# Nanobody design against Caulobacter ADP-ribosylation/crystallin J1

A tryptophan on a loop marks this site on the Caulobacter protein ADP-ribosylation/crystallin J1, with two prolines, a valine and several charged residues nearby. All structures and binding effects here are a model's predictions, and none is measured.

Target, possibly a single domain of the protein: MTSVTLYQPVGLEELQAIKASDWRAFPPHDIEQPVFRPVTSEAFAAQLARDWNAAHTTYRRGYVVQFAVSKTFLDAYENKVSGTPGHEEYWIPSEDLSLLNAAIQGQIAVAGTFAGHDAEYRKLNETHA

Starting nanobody: QVQLVESGGGLVQAGGSLRLSCAASGFTDRVWRMEWYRQAPGKEREGVAYINRYGHGTRYADSVKGRFTISRDNAKNTVYLQMNSLKPEDTAVYYCNVQVLDFAGKSDGYWGQGTQVTVSA

Numbering runs sequentially along each chain and follows no antibody scheme. At the start, the binder's Arg30, Trp32, Tyr54 and Leu101 all rest against that tryptophan, the target's Trp91. Each trial edits the current lead and is compared with it.

Trial 1. The edit is histidine in place of Asn52, a CDR2 residue lying against the target's Pro93. Predicted binding improves, and the variant becomes the current lead. His52 keeps that contact, and its flat ring may suit the proline better than an amide does. The surroundings also shift: the binder's Asp29 and Tyr54 reach the target's Lys80, and its Tyr50 hydrogen-bonds to Glu95. Meanwhile, binder Tyr54 and His56 leave the target's Tyr77, and Tyr54 loses its hydrogen bond to the Trp91 backbone.

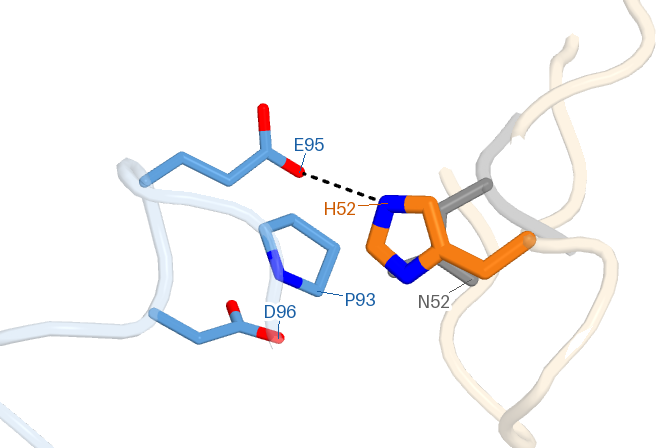
Histidine in place of Asn52 near target Pro93, Glu95 and Asp96, with the old side chain gray, the new one orange and the target's residues blue. Only one of the repeated predictions is pictured each time, with dashes for its possible hydrogen bonds; the text follows the consensus of the predictions, so the two can differ.

Trial 2. Glutamine goes in place of Leu101, which reaches from CDR3 to the target's Pro34, Val35 and Trp91. This edit seems highly unfavorable to predicted binding, and the model finds no reliable placement for the binder. A polar amide is probably a poor partner for these nonpolar side chains.

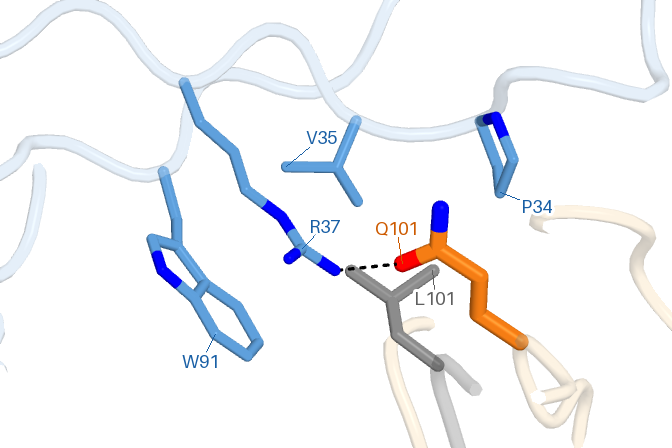
Glutamine in place of Leu101, with target Pro34, Val35, Arg37 and Trp91.

Trial 3. The edit is phenylalanine in place of Tyr54, a CDR2 residue that lies against the target's Lys80 and Trp91 and shares a backbone hydrogen bond with Glu78. Against the current lead, computed binding is about equivalent, and the edit is not kept. Phe54 only grazes the target's Ala76, Tyr77 and Glu78, and binder Asp29 leaves Lys80. A new backbone hydrogen bond from binder Gly55 to Ala76 may compensate. The tyrosine hydroxyl appears dispensable.

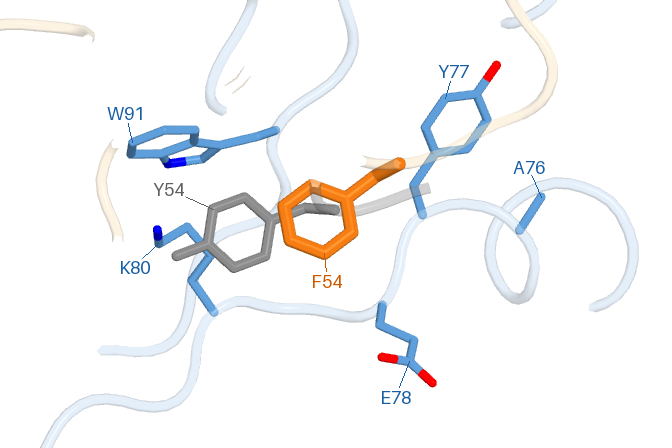
Phenylalanine in place of Tyr54, with target Ala76, Tyr77, Glu78, Lys80 and Trp91.

Trial 4. Tyrosine goes in place of Leu101, the binder's contact with target Pro34, Val35 and Trp91. This variant is expected to bind far worse, and its position on the target is uncertain. An aromatic ring can pair well with proline or tryptophan, but here it may be too large and rigid for the space.

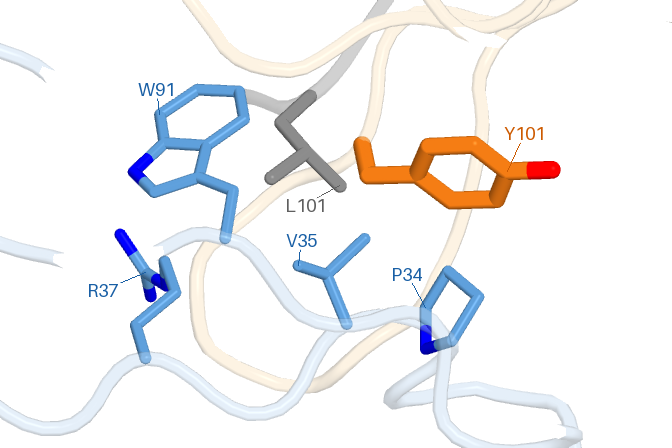
Tyrosine in place of Leu101, laid onto the earlier design's pose, with target Pro34, Val35, Arg37 and Trp91.

Trial 5. Two CDR3 edits come together: isoleucine in place of Leu101 and leucine in place of Gly105. Leu101 sits on the target's Pro34, Val35 and Trp91, while Gly105 skims Glu32, Gln33, Pro34 and Arg37. Under these edits, predicted affinity drops sharply. No dependable complex emerges, and this trial alone cannot separate the change in branching from the added bulk.

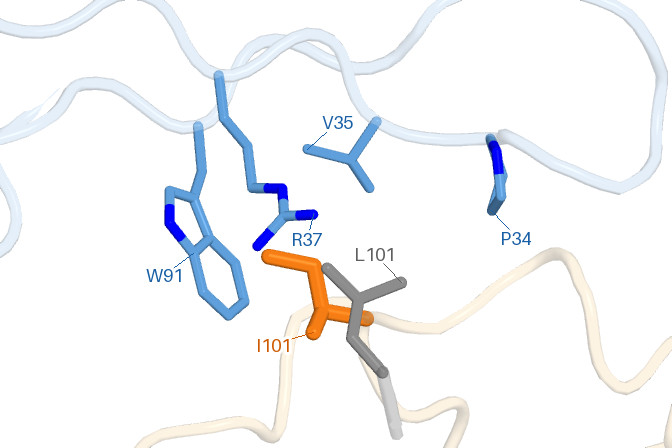
Isoleucine in place of Leu101, laid onto the earlier design's pose, with target Pro34, Val35, Arg37 and Trp91.

Trial 6. The edits are leucine in place of Tyr50, which hydrogen-bonds to the target's Glu95, and glycine in place of Ser107, which brushes its Pro34. Modelled binding is impaired. Leu50 makes no lasting contact, and Gly107 only grazes the target's Glu32 and Pro34. The lost hydrogen bond or a looser CDR3 could be responsible, but neither edit is isolated.

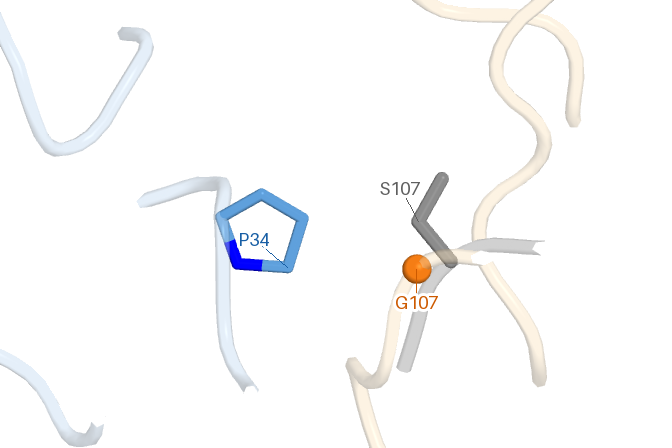
Glycine in place of Ser107, with target Pro34.

Trial 7. Methionine goes in place of Leu101, and isoleucine in place of Gly105. Both original residues meet the target's Pro34, the leucine firmly and the glycine lightly. The pair seems strongly unfavorable to predicted binding, and the binder has no well-defined placement. Methionine is nonpolar but longer and more flexible than leucine, while isoleucine adds bulk beside the backbone. Either could upset the fit.

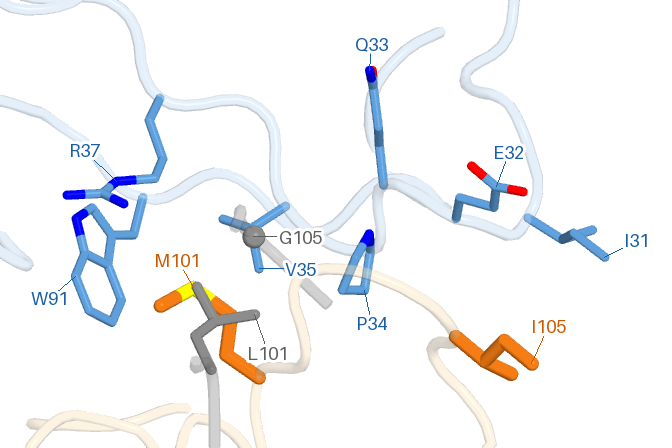
Methionine in place of Leu101 and isoleucine in place of Gly105, with target Ile31, Glu32, Gln33, Pro34, Val35, Arg37 and Trp91.

Trial 8. The edits are glycine in place of His52, which rests on the target's Pro93, and tyrosine in place of Asp108, a CDR3 residue with no consistent target contact. Relative to the current lead, computed binding is far worse, with no trustworthy pose. Glycine removes the side chain covering the proline, a plausible cost, though Tyr108 might also disturb CDR3.

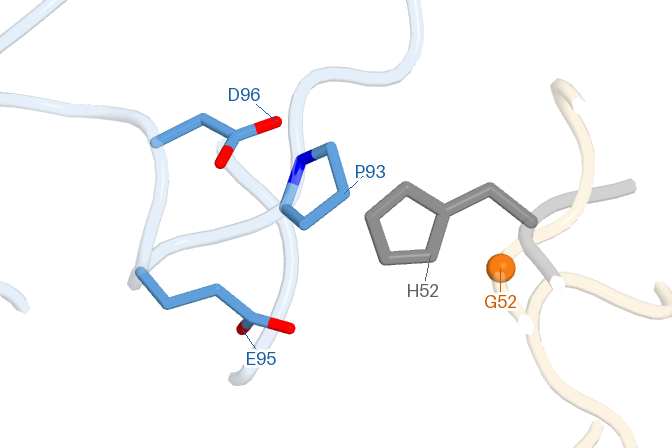
Glycine in place of His52, with target Pro93, Glu95 and Asp96.

Trial 9. The only edit is isoleucine in place of Leu101, which contacts the target's Pro34, Val35 and Trp91. This variant is predicted to bind far worse. Ile101 touches the same residues, so the contacts do not explain the loss. Since the two side chains are isomers, the position may depend on leucine's exact shape. This edit could by itself account for trial 5.

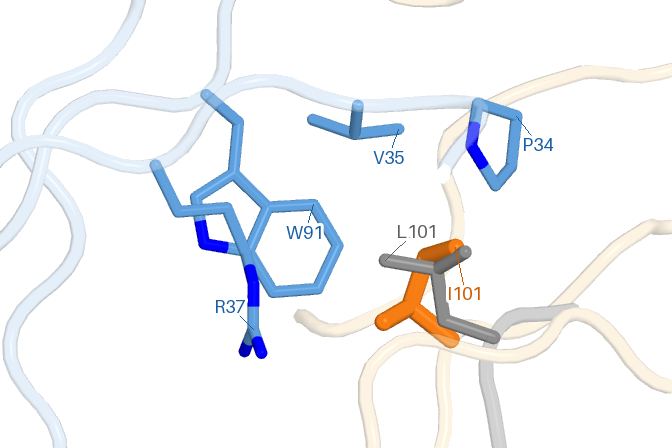
Isoleucine in place of Leu101, with target Pro34, Val35, Arg37 and Trp91.

Trial 10. Threonine goes in place of Ser107, a CDR3 residue in light contact with the target's Pro34. Under this edit, expected affinity falls steeply, and the model cannot settle on a complex. So faint a contact offers little explanation. Threonine keeps the hydroxyl, so its extra methyl group may crowd the loop or alter its shape.

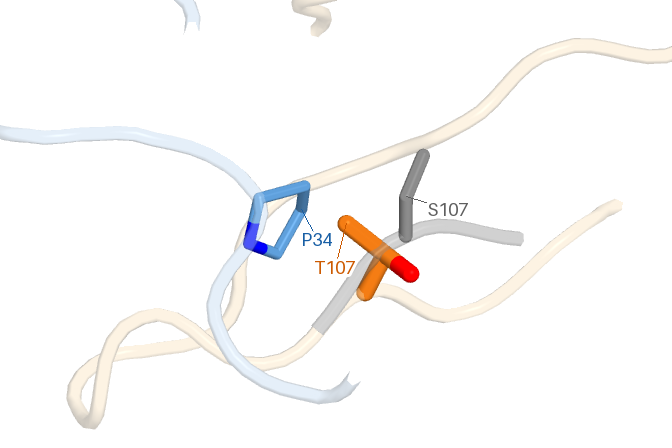
Threonine in place of Ser107, with target Pro34.

Trial 11. The edit is lysine in place of Gly55, which sits in CDR2 and just reaches the target's Ala76 and Tyr77. Predicted binding improves, and this becomes the current lead. Lys55 lies against the target's Tyr77 and Pro93 and forms a salt bridge with Asp96. Lysine probably suits the spot because its hydrocarbon stem covers the rings while its charged tip meets the acid. The target's Glu78 also gains packing from binder His56 and a salt bridge from framework Arg72, although binder Trp32 leaves Pro93.

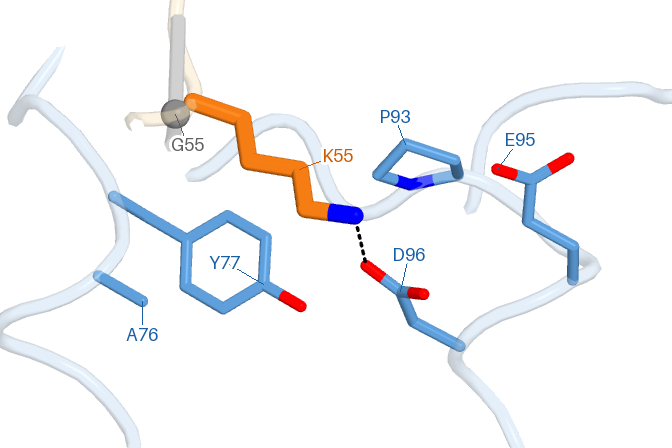
Lysine in place of Gly55, with target Ala76, Tyr77, Pro93, Glu95 and Asp96.

Trial 12. Isoleucine goes in place of Thr28, a CDR1 residue with no persistent target contact, and lysine in place of Arg53, which grazes the target's Glu78 from CDR2. The pair seems favorable to predicted binding, and both edits pass into the current lead. Neither position changes its own contacts, but binder His56 gains hydrogen bonds to the target's Glu78 and to the backbone of Asp75. The benefit may come indirectly from how CDR2 sits, and it cannot be assigned to either edit.

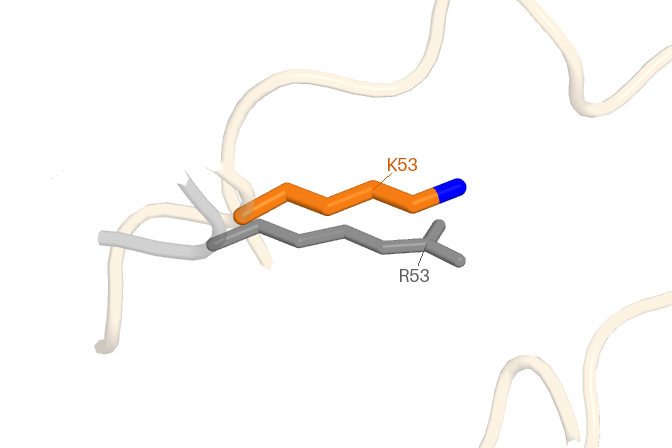
Lysine in place of Arg53, with no target residue close enough to be drawn.

Trial 13. The edit is histidine in place of Phe103, a CDR3 residue that brushes the target's Trp52 and His56. Compared with the current lead, modelled binding is about the same, and the edit is not carried forward. His103 has no regular contact with the target, suggesting that the phenylalanine's light touch contributes little.

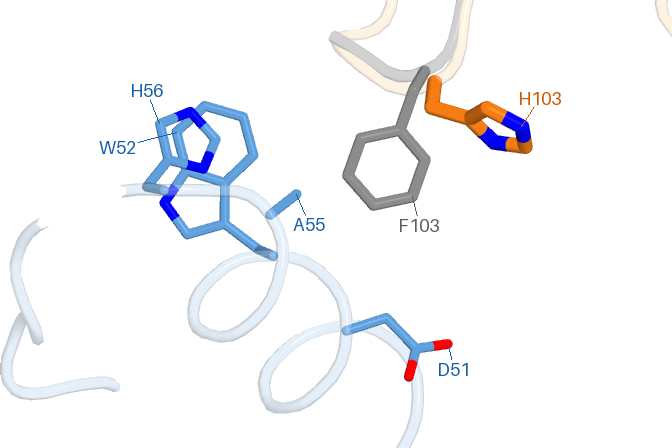
Histidine in place of Phe103, with target Asp51, Trp52, Ala55 and His56.

Trial 14. Threonine goes in place of Tyr54, and glycine in place of Lys106. The tyrosine meets the target's Glu78, Lys80 and Trp91, and the CDR3 lysine lies against its Glu32. This variant is expected to bind far worse. Thr54 moves to the target's Tyr77, and Gly106 only skims Glu32 and Pro34. Binder Lys55 leaves Tyr77 and Pro93, and Asp29 loses its salt bridge with Lys80. Binder Trp32 regains Pro93 and Arg33 pairs with Glu95, apparently without making up the loss. Either edit could drive this rearrangement.

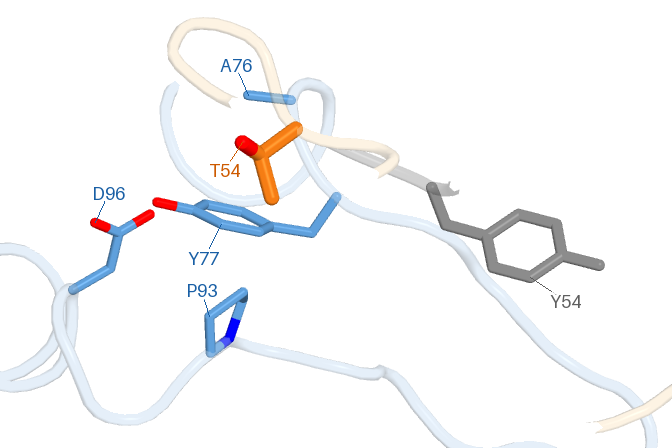
Threonine in place of Tyr54, the old binder laid onto the new pose, with target Ala76, Tyr77, Pro93 and Asp96.

Trial 15. The edits are asparagine in place of Tyr54, whose side chain covers the target's Lys80 and Trp91, and valine in place of Phe103, lightly touching its Trp52 and His56. Under these edits, computed affinity moves far downward. Asn54 keeps the backbone bond to target Glu78 but loses the packing, and Val103 grazes Arg37. Binder Asp29 gains a backbone hydrogen bond to Lys80, while binder His56 loses its hydrogen bonds to Asp75, Ala76 and Glu78. A ring at position 54 may help support CDR2, although the valine could share responsibility.

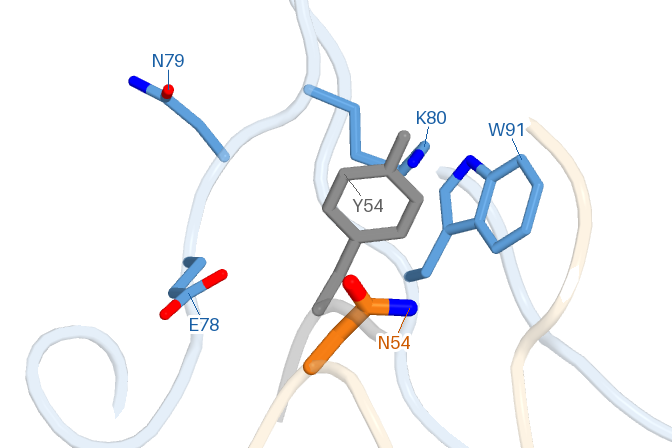
Asparagine in place of Tyr54, with target Glu78, Asn79, Lys80 and Trp91.

Trial 16. The edit is leucine in place of Gly105, which passes close to the target's Glu32, Gln33, Pro34 and Arg37. Predicted binding is severely impaired, and no credible placement is found. Together with trials 5 and 7, this suggests that CDR3 has little room for bulk here or needs a backbone shape that glycine permits.

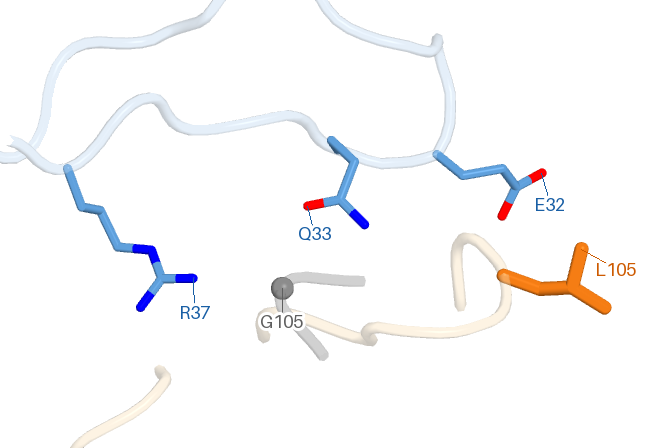
Leucine in place of Gly105, laid onto the earlier design's pose, with target Glu32, Gln33 and Arg37.

The best design is the lead from trial 12, carrying Ile28, His52, Lys53 and Lys55. It is predicted to bind far better than the starting nanobody, and its interface is modelled with confidence.

Final nanobody: QVQLVESGGGLVQAGGSLRLSCAASGFIDRVWRMEWYRQAPGKEREGVAYIHKYKHGTRYADSVKGRFTISRDNAKNTVYLQMNSLKPEDTAVYYCNVQVLDFAGKSDGYWGQGTQVTVSA

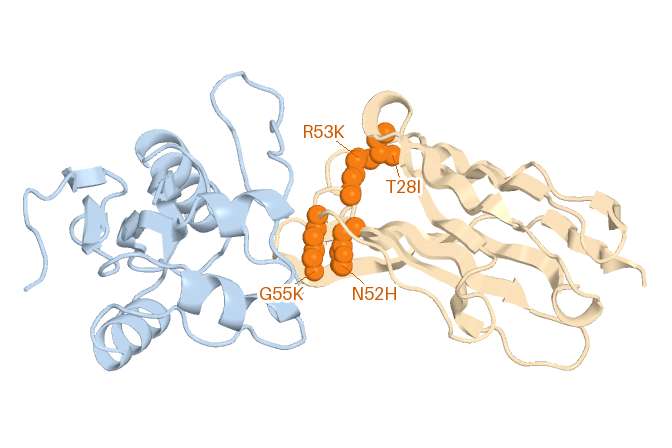
The whole final complex, with the target pale blue, the binder pale orange and the side chains that differ from the start as orange spheres.

The predictions favor a closely fitted nonpolar center on the target's Pro34, Val35 and Trp91, covered by the binder's Trp32 and Leu101. Position 101 favors leucine specifically: glutamine, tyrosine and isoleucine each lower predicted binding sharply, as does methionine in a paired edit. Nearby, bulk at binder Gly105 and threonine at Ser107 are best avoided, while position 103 tolerates histidine.

In CDR2, the predictions favor histidine at 52 against the target's Pro93, and lysine at 55 to span Tyr77 and Pro93 and reach Asp96. An aromatic ring at 54 is the safer choice, though small polar residues there appear only in paired edits. Ile28 and Lys53 are supported only together. Around the edge, the modelled interface pairs binder Asp29 with the target's Lys80, binder His56 with Asp75, Ala76 and Glu78, and binder Arg72 with Glu78. These residues are not themselves edited, but the predictions favor designs that preserve their polar contacts and leave the center intact.